# Nanobody substitutions at a helical surface of a TetR family regulator

The surface covered by the nanobody was a largely hydrophobic patch formed by neighboring helices and edged by loops and charged side chains. It belonged to a TetR family transcriptional regulator from Corynebacterium falsenii. All structures and binding effects described here were computed, and none was tested by experiment.

Target sequence: MSRKIDREQRRQELANALWNVILKEGMAAVSIRSVAKEAGVVPGSLRYVFPTRAELIMYSARLMIDKVTDRIRTITPPGSAREYALAVIAELLPLDDTRRAEFDINLSLAAEARTFPELREILREASDGLLYVCRRAVCGVRGLPENSADSDIELQAHTLHSLIDGASFRIFQQDPSEGTSWAMQMIEAELERIAAISDV

Starting nanobody (VHH) sequence: QVQLVESGGGLVQPGGSLRLSCAASGFTFSKADMNWYRQVPGQGLEWVTSIRTDGSTKYADSVKGRFTVSRDNPKSTVSLQMNSLKPEDTGVYYCMAFDVSKFLSWHWGQGTQVTVSS

Computed backbone of the complex, before any changes:
């Protein structure tokens, strides 16, 4: 029991150190040595937990997904399925310092994934989750069952997904002091446009 | 394939009781937060109650003290005991599972009708 808890706590501490190296120095600086230095341990101690750089990166990517999931599960459910999807989308946009750092890390991992298939699959799972949220938002505003097989729904979901990705990148390029309310306004306006096309 | 099947709805007089059940399959039930929503005539979907993986519960103000949510992980079921029912509790009740073991994964049931009428 305590040995298992200690190992998992150690893994999370090392993953946090990796994230800090990415944020401070960029992905190219990530190594067993640099992460061990950031964590305040000798490289051998890190290798005992994560024998390779690849294993450390993969664990860290999944830990980020878990932390975002935990944040989302604490959202008090709002009064509609549409409102719930929008609240989830807001948690995924880089609207504050924490979410900006998460986007920065995710962007760095995506660049690394071009030659790292196992990491690519982890990031694909995250992207598929966001597309699923977008599909549910579209169904909600159109008054359609969640299992509807309508090609227009899929195109609308891809459109919304692309708007969210584009908004995230644009916010990331902004000075941190600049307002970001335009992003949620844009997403809400797209959902209103989709609703206006249907009788519901 | 994920399935959530609600049951136990029906017609009941004001002041009466009903017990709803939601049978789940196709995901790890013990790693899902379970929720009840209702579709009230003339309004959108309204959140009723949630029960998390650790058993903690939350209730909408309109149902506090009258409704009790519970879960049975071995049987993969969530239940909603509804007491002191009022006409404004009339609606279609939906079970929703938020699977915290997967990124952005939630699922809706098909719903069960509850009608509170004299």
């Amino acid at each position: 029991m305590s040995r298992k808890i200690d190992r998992e706590q150690r893994r999370q501490e090392l993953a946090n150190a990796l994230w800090n190296v990415i944020l401070k120095e960029g992905m190219a600086a990530v190594s067993i040595r640099s992460v061990a230095k950031e964590a305040g341990v000798v490289p051998g101690s890190l290798r005992y937990v994560f024998p390779t750089r690849a294993e450390l990166i993969m664990y860290s990517a999944r830990l980020m997904i878990d932390k975002v999931t935990d944040r989302i599960r604490t959202i008090t459910p709002p009064g509609s399925a549409r409102e719930y999807a929008l609240a989830v989308i807001a948690e995924l946009l880089p609207l504050d310092d924490t979410r900006r750092a998460e986007f920065d890390i995710n962007l760095s991992l995506a660049a690394e994934a071009r030659t790292f298939p196992e990491l690519r699959e982890i990031l694909r799972e995250a992207s598929d989750g966001l597309l699923y949220v977008c599909r549910r938002a579209v169904c909600g505003v159109r008054g359609l069952p969640e299992n509807s097989a309508d090609s227009d729904i899929e195109l609308q979901a891809h459109t919304l997904h692309s708007l969210i990705d584009g908004a995230s990148f644009r916010i990331f390029q902004q000075d941190p002091s600049e307002g970001t309310s335009w992003a949620m306004q844009m997403i809400e306006a797209e959902l209103e446009r989709i609703a206006a096309i249907s009788d519901v | 394939q994920v399935q959530l099947v609600e049951s136990g709805g029906g017609l009941v007089q004001p002041g009466g009781s009903l017990r709803l059940s939601c049978a789940a399959s196709g995901f790890t039930f013990s790693k899902a937060d379970m929720n009840w929503y209702r579709q009230v005539p003339g309004q959108g979907l309204e959140w009723v109650t949630s029960i998390r993986t650790d058993g903690s519960t939350k209730y909408a103000d309109s149902v506090k003290g009258r409704f009790t949510v519970s879960r049975d992980n071995p049987k993969s079921t969530v239940s909603l005991q509804m007491n002191s029912l009022k006409p404004e509790d009339t609606g279609v009740y939906y079970c929703m599972a938020f699977d915290v073991s997967k990124f952005l994964s939630w699922h809706w049931g098909q719903g069960t009708q509850v009608t509170v009428s004299s």

Residues were numbered sequentially along each chain, without an antibody numbering scheme.

In the starting model, the binder's CDR3 made most of the contacts, laying Met96, Phe98, Val100, Phe103, Leu104 and Trp106 against the target helices. Asp33 in CDR1 formed a salt bridge with target Arg73, while framework residues Tyr37 and Trp108 met target Pro77 and Glu146, respectively. A script chose the substitutions, and each design was built from the running best and compared with it.

## Design 1

The first design combined p.Arg52Trp in CDR2 with p.Val100Leu and p.His107Tyr in CDR3. Binder Arg52 had grazed target Arg73 and Thr74, Val100 had rested on target Arg73, and His107 had brushed target Tyr132 and Glu146.

Predicted binding was reduced, and the starting nanobody remained the running best. The variant could not be placed reliably on the target, so its contacts offered no explanation and no single substitution could be blamed.

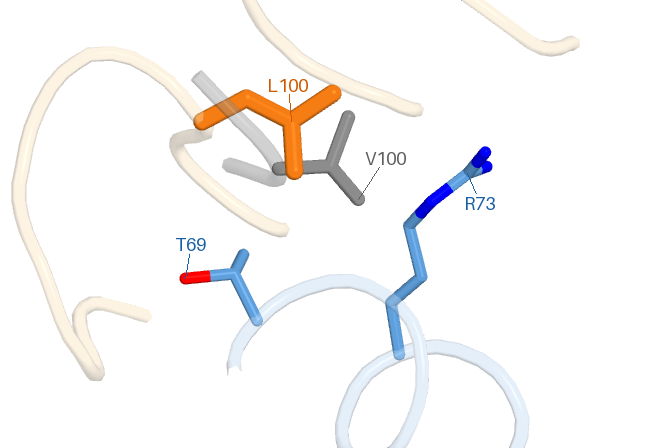
The p.Val100Leu site is shown with the old side chain in gray, the new one in orange, and target Thr69 and Arg73 in blue. Each close-up shows one of several predicted models, with close polar atoms joined by dashes; a bond that most other predictions lack is treated as absent in the text.

## Design 2

CDR3 received p.Phe98Val, p.Leu104Met and p.His107Asp. Binder Phe98 had lain against target Thr69, Ile72 and Arg73, and Leu104 among target Ile72, Leu92, Gly129, Leu130 and Val133. His107 had lightly touched target Tyr132 and Glu146.

The calculation disfavored the combination, which was dropped. No dependable complex emerged. Altered hydrophobic packing or repulsion between the new aspartate and target Glu146 may have contributed.

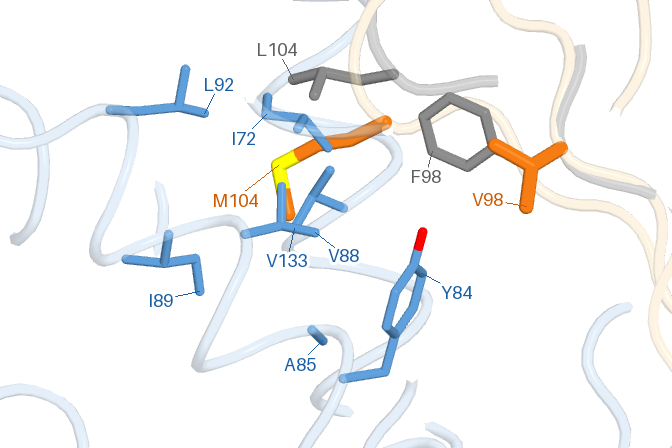
The p.Leu104Met and p.Phe98Val side chains are overlaid on the earlier pose, near target Ile72, Tyr84, Val88, Leu92 and Val133.

## Design 3

Each CDR changed, through p.Asn35Glu, p.Thr53Leu and p.Val100Trp. Binder Asn35 had made no consistent target contact, Thr53 had skimmed target Arg73, and Val100 had leaned on that same arginine.

This design underperformed badly in silico and was discarded. Its position on the target was uncertain. Tryptophan may have been too bulky beside the arginine, but its effect was not isolated.

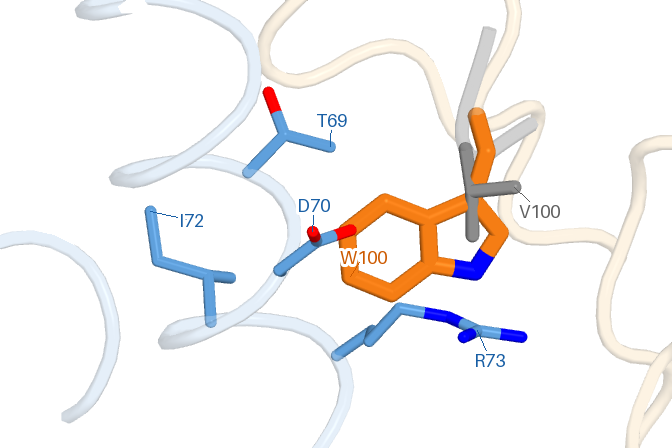
The p.Val100Trp substitution is superimposed on the earlier pose beside target Thr69, Asp70, Ile72 and Arg73.

## Design 4

Here p.Arg52Trp in CDR2 was paired with p.Ser105His in CDR3. Binder Arg52 had only grazed target Arg73 and Thr74, and Ser105 had lacked a stable target partner.

Predicted affinity was much higher, and this design became the running best. Binder Trp52 touched target Arg73 only lightly, while His105 settled against target Tyr132. Elsewhere, binder His107 gained a hydrogen bond to target Glu146, and Leu104 lost contact with target Leu130. The gain plausibly came from a new contact between rings, removal of a positive charge near the target arginine, or both.

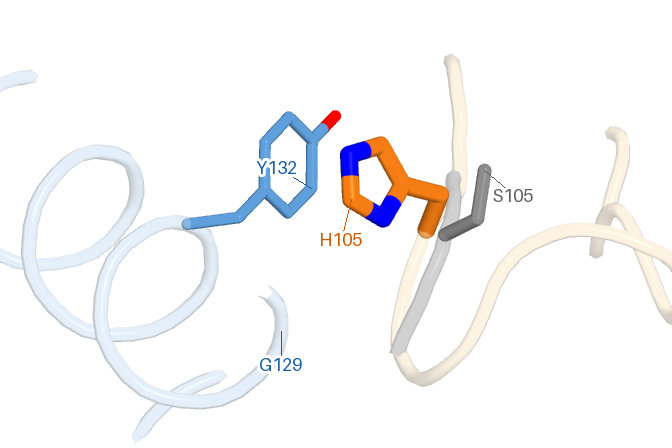
The p.Ser105His substitution is shown with target Gly129 and Tyr132.

## Design 5

The substitutions p.Leu104Pro and p.Trp106Tyr both fell in CDR3. Binder Leu104 had contacted target Gly129 and Val133. Trp106 had nestled among target Tyr84, Ala85, Val88, Val133 and Arg136, with a backbone hydrogen bond to target Tyr132.

The pair was predicted to impair binding severely and was not kept. No reliable binding geometry was found. Proline may have distorted the loop, and tyrosine would offer less nonpolar surface than tryptophan.

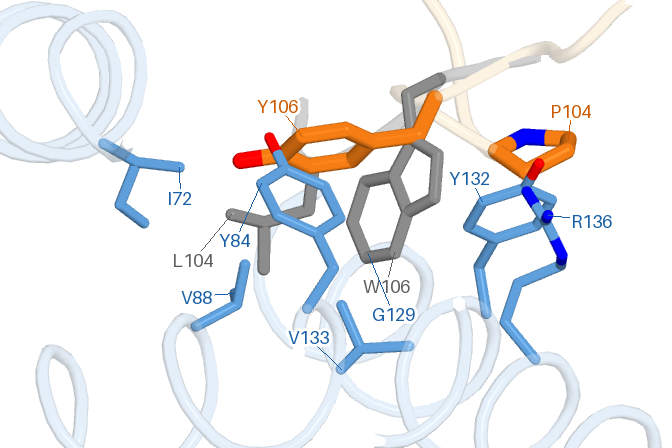
The p.Trp106Tyr and p.Leu104Pro substitutions are laid onto the earlier pose among target Tyr84, Val88, Gly129, Tyr132, Val133 and Arg136.

## Design 6

The lone substitution p.Thr53Tyr enlarged a CDR2 residue that had made glancing contact with target Arg73.

Predicted affinity was lower, so threonine stayed. Binder Tyr53 found no lasting target contact, suggesting that the ring added bulk without reaching a useful surface.

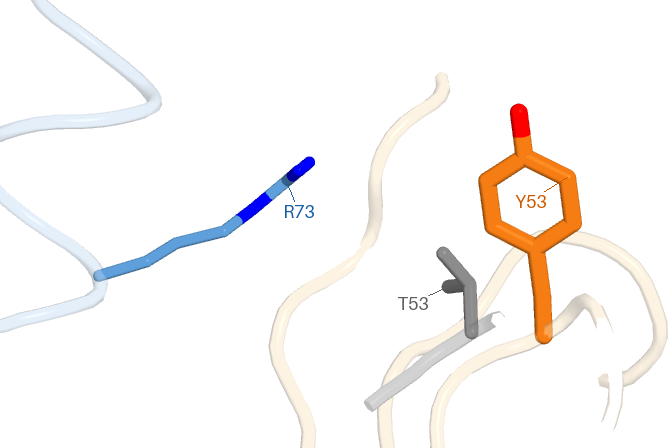
The p.Thr53Tyr substitution appears with target Arg73.

## Design 7

This design carried p.Phe98Gln and p.His107Phe in CDR3. Binder Phe98 had covered target Thr69, Ile72 and Arg73, and His107 had hydrogen-bonded to target Glu146.

It was strongly disfavored by the calculation, leaving design 4 as the running best. The modeled arrangement was too uncertain to interpret. On chemical grounds, glutamine would put a polar amide on a nonpolar patch, and a phenylalanine side chain could not hydrogen-bond to the glutamate.

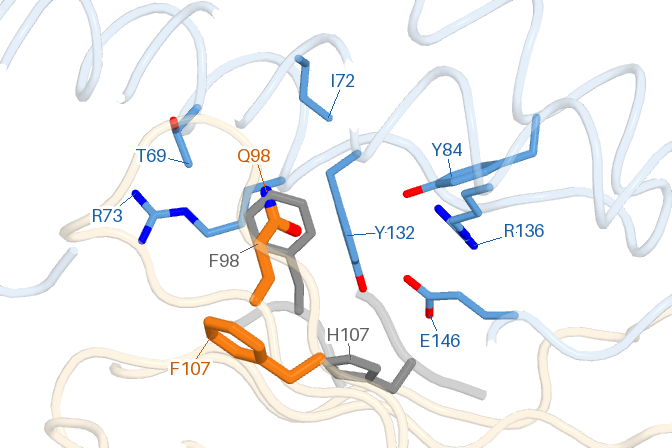
The p.Phe98Gln and p.His107Phe sites are drawn with target residues including Thr69, Ile72, Arg73, Tyr132 and Glu146.

## Design 8

Adjacent CDR3 residues changed through p.His105Leu and p.Trp106Ala. Binder His105 had rested on target Tyr132, while Trp106 had spanned the helices bearing target Tyr84 and Val133.

Predicted binding was greatly reduced, and neither substitution was retained. The complex was poorly defined. Replacing the indole with a methyl group probably left a cavity, although the loss of histidine may also have mattered.

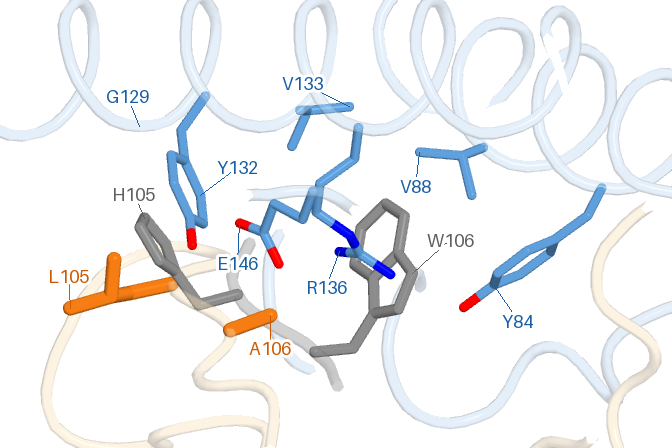
The p.Trp106Ala and p.His105Leu substitutions are shown near target Tyr84, Val88, Tyr132, Val133 and Arg136.

## Design 9

With p.Phe98Tyr, a hydroxyl was added to the CDR3 ring that had lain against target Thr69, Ile72 and Arg73.

The variant underperformed by a wide margin in silico and was set aside. It gave no trustworthy placement, but the isolated change suggested that this site tolerated extra length or polarity poorly.

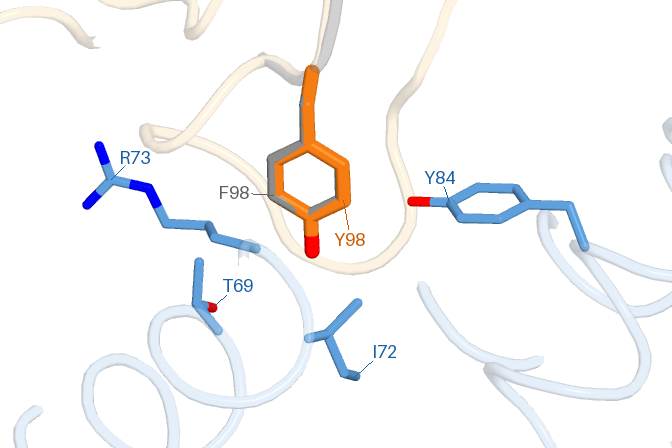
The p.Phe98Tyr substitution is overlaid on the earlier pose with target Thr69, Ile72, Arg73 and Tyr84.

## Design 10

On its own, p.Val100Leu lengthened a CDR3 side chain that had rested on target Arg73.

It was predicted to improve binding and joined the running best. Binder Leu100 still met the arginine, perhaps fitting its aliphatic stem better. In the framework, Gln1 gained a hydrogen bond to target Asn147, and Leu45 reached target Pro77 and Ser80. Both p.Val100Leu and p.Arg52Trp had now appeared in favored designs, which cast suspicion on p.His107Tyr in design 1, although the backgrounds differed.

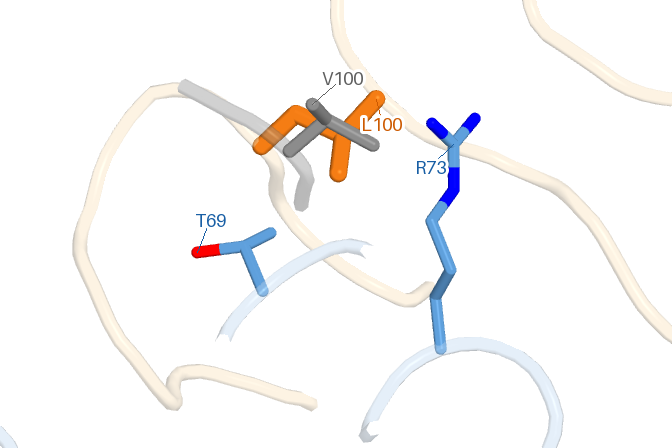
The p.Val100Leu substitution is drawn beside target Thr69 and Arg73.

## Design 11

In this design, p.Lys58Arg in CDR2 accompanied p.Phe98Leu and p.Ser101Gly in CDR3. Binder Phe98 had contacted target Ile72 and Arg73, whereas Lys58 and Ser101 had no persistent target partners.

The calculation favored the set, making it the running best. Binder Leu98 kept the phenylalanine's partners, and Arg58 and Gly101 remained unengaged. Binder Gln1 lost its hydrogen bond to target Asn147, and His107 lost its packing against target Glu146. These contacts did not explain the gain, though a more compact side chain or a flexible glycine may have eased the loop's fit.

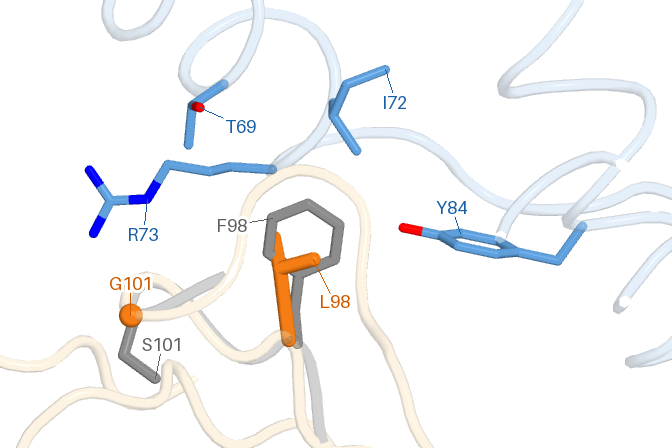
The p.Phe98Leu and p.Ser101Gly sites appear with target Thr69, Ile72, Arg73 and Tyr84.

## Design 12

CDR3 was altered by p.Met96Asn and p.Leu104Pro. Binder Met96 had pressed against target Tyr84, and Leu104 against target Leu92, Gly129 and Val133.

Predicted affinity was far lower, and the pair was dropped. As in design 5, which also carried this proline, no binding mode could be assigned with confidence. Backbone strain was a plausible cause, as was replacing methionine with a shorter, polar residue.

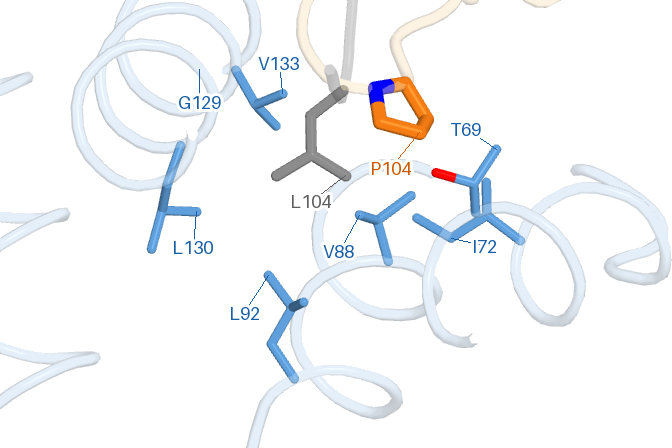
The p.Leu104Pro site is shown among target Ile72, Val88, Leu92, Gly129 and Val133.

## Design 13

The single substitution p.Leu104Phe placed an aromatic ring where the CDR3 leucine had met target Leu92, Gly129 and Val133.

It was predicted to impair binding greatly, so leucine was retained. Binder Phe104 kept those partners and also reached target Val68, Ile72 and Val88. However, binder Leu45, Leu98 and Phe103 lost contact with target Ser80, Ile72 and Val68, respectively. The ring seemed to gain its contacts at the expense of the surrounding fit.

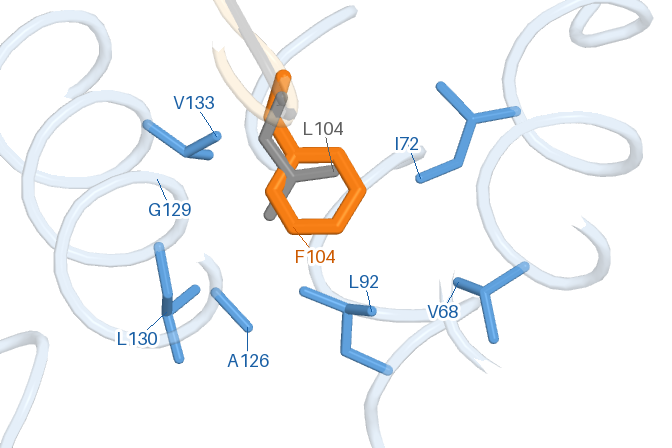
The p.Leu104Phe substitution is drawn with target residues including Val68, Ile72, Leu92, Gly129 and Val133.

## Design 14

In CDR1, p.Asp33Gly replaced the residue that had formed a salt bridge with target Arg73.

Predicted binding was sharply reduced, and aspartate stayed. The nanobody no longer had a well-defined placement. The charge pair probably helped anchor it, although glycine may also have loosened the backbone.

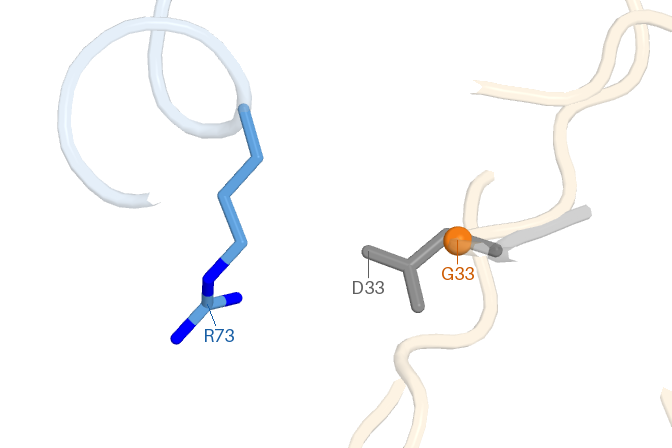
The p.Asp33Gly site is shown next to target Arg73.

## Design 15

The CDR2 substitution p.Trp52Tyr came with two reversions, p.Arg58Lys and p.Leu98Phe. Binder Trp52 had by now rested against target Arg73, Leu98 had contacted target Ile72 and Arg73, and Arg58 had lacked a regular partner.

The design underperformed in silico and was not carried forward. Binder Tyr52 only brushed the arginine, Lys58 remained unengaged, and Phe98 kept the leucine's partners. Framework Trp108 lost contact with target Ala81. Poorer cover of the target arginine was one possible cause, inseparable here from the reversions.

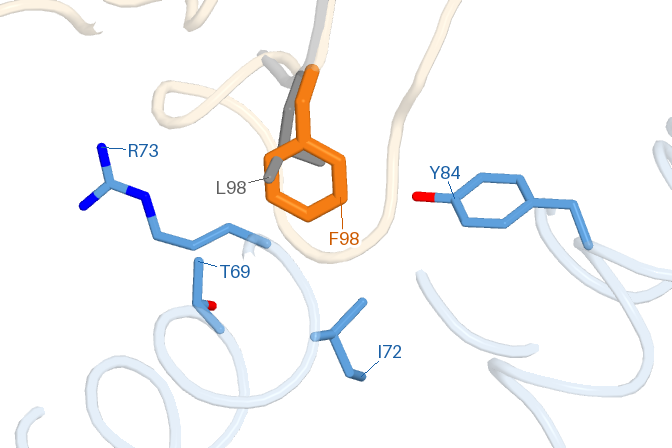
The p.Leu98Phe substitution appears with target Thr69, Ile72, Arg73 and Tyr84.

## Design 16

Phenylalanine entered CDR2 and CDR3 through p.Trp52Phe, p.Leu98Phe and p.Trp106Phe. Binder Trp52 had lain against target Arg73, and Leu98 against target Ile72 and Arg73. Trp106 had engaged target Tyr84, Ala85, Val88, Tyr132, Val133 and Arg136.

The calculation heavily disfavored this design, and the running best stood. Binder Phe106 preserved the backbone hydrogen bonds to target Tyr132 and Arg136 but no longer reached target Ala85, Val88 or Val133. Binder Phe52 merely grazed target Arg73, Phe98 added target Thr69, and framework Leu45 and Trp108 lost target Ser80 and Ala81, respectively. An underfilled pocket around binder position 106 was a likely contributor, though it was not tested alone.

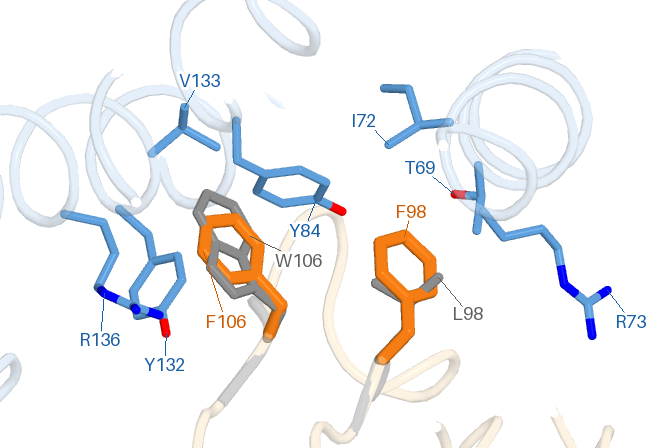
The p.Trp106Phe and p.Leu98Phe sites are shown among target Ile72, Arg73, Tyr84, Val88, Tyr132, Val133 and Arg136.

## Design 17

With p.Leu104Ile, an isomer replaced the CDR3 leucine that had contacted target Leu92, Gly129 and Val133.

Predicted affinity was much lower, and the substitution was rejected. Binder Ile104 kept target Gly129 and Val133 but exchanged target Leu92 for Ile72. Binder Leu45, Leu98 and Trp108 lost target Ser80, Ile72 and Ala81, respectively. Together with design 13, this suggested that the pocket selected for leucine's shape and that hydrophobicity alone was insufficient.

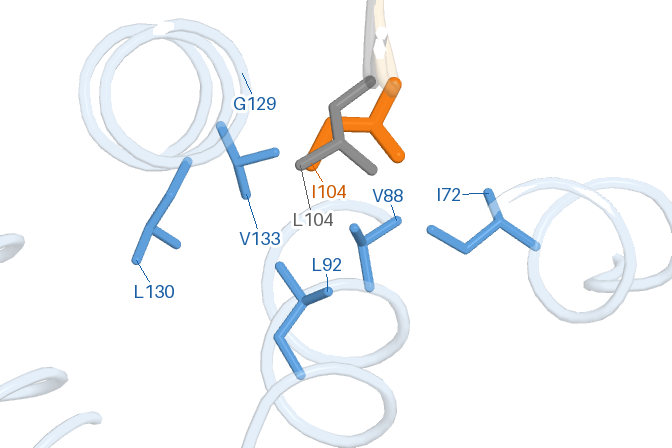
The p.Leu104Ile substitution is drawn with target Ile72, Val88, Leu92, Gly129, Leu130 and Val133.

## The overall best design

Design 11 was the overall best, carrying p.Arg52Trp, p.Lys58Arg, p.Phe98Leu, p.Val100Leu, p.Ser101Gly and p.Ser105His. Its predicted binding was greatly improved over the start, and its interface was modeled with confidence.

Final sequence: QVQLVESGGGLVQPGGSLRLSCAASGFTFSKADMNWYRQVPGQGLEWVTSIWTDGSTRYADSVKGRFTVSRDNPKSTVSLQMNSLKPEDTGVYYCMALDLGKFLHWHWGQGTQVTVSS

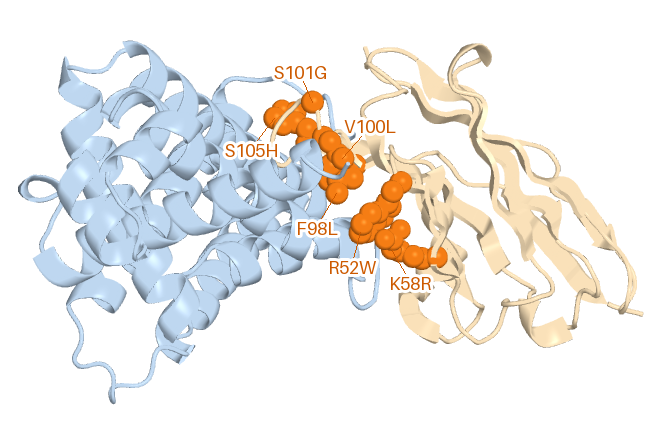
The whole final complex is shown with the target in pale blue, the binder in pale orange, and side chains that differ from the start as orange spheres.

## What the predictions favored against this target

The predictions favored a closely fitted hydrophobic CDR3. Binder position 104 was best served by leucine, facing target Leu92, Gly129 and Val133. Tryptophan at binder position 106 bridged the helices, and every design replacing it fared much worse, although each carried other substitutions. Binder position 98 accepted leucine or phenylalanine against target Ile72 and Arg73. Binder Met96 and Phe103 completed this patch, while framework Tyr37, Leu45, Trp47 and Trp108 covered the region around target Pro77. None of these six was tested individually.

Around target Arg73, the favored binder had an acidic Asp33 for the salt bridge, a broad Trp52 ring and an aliphatic Leu100. At the other edge, it paired His105 with target Tyr132 and hydrogen-bonded His107 to target Glu146. Support for Trp52 and both histidines came only from combined substitutions.

The predictions argued most directly against removing the binder's Asp33, placing tyrosine at position 53 or 98, and replacing Leu104 with phenylalanine or isoleucine. Less directly, they argued against proline at position 104 and smaller side chains at 106. Extra contacts at one position did not ensure better predicted binding when other contacts were lost.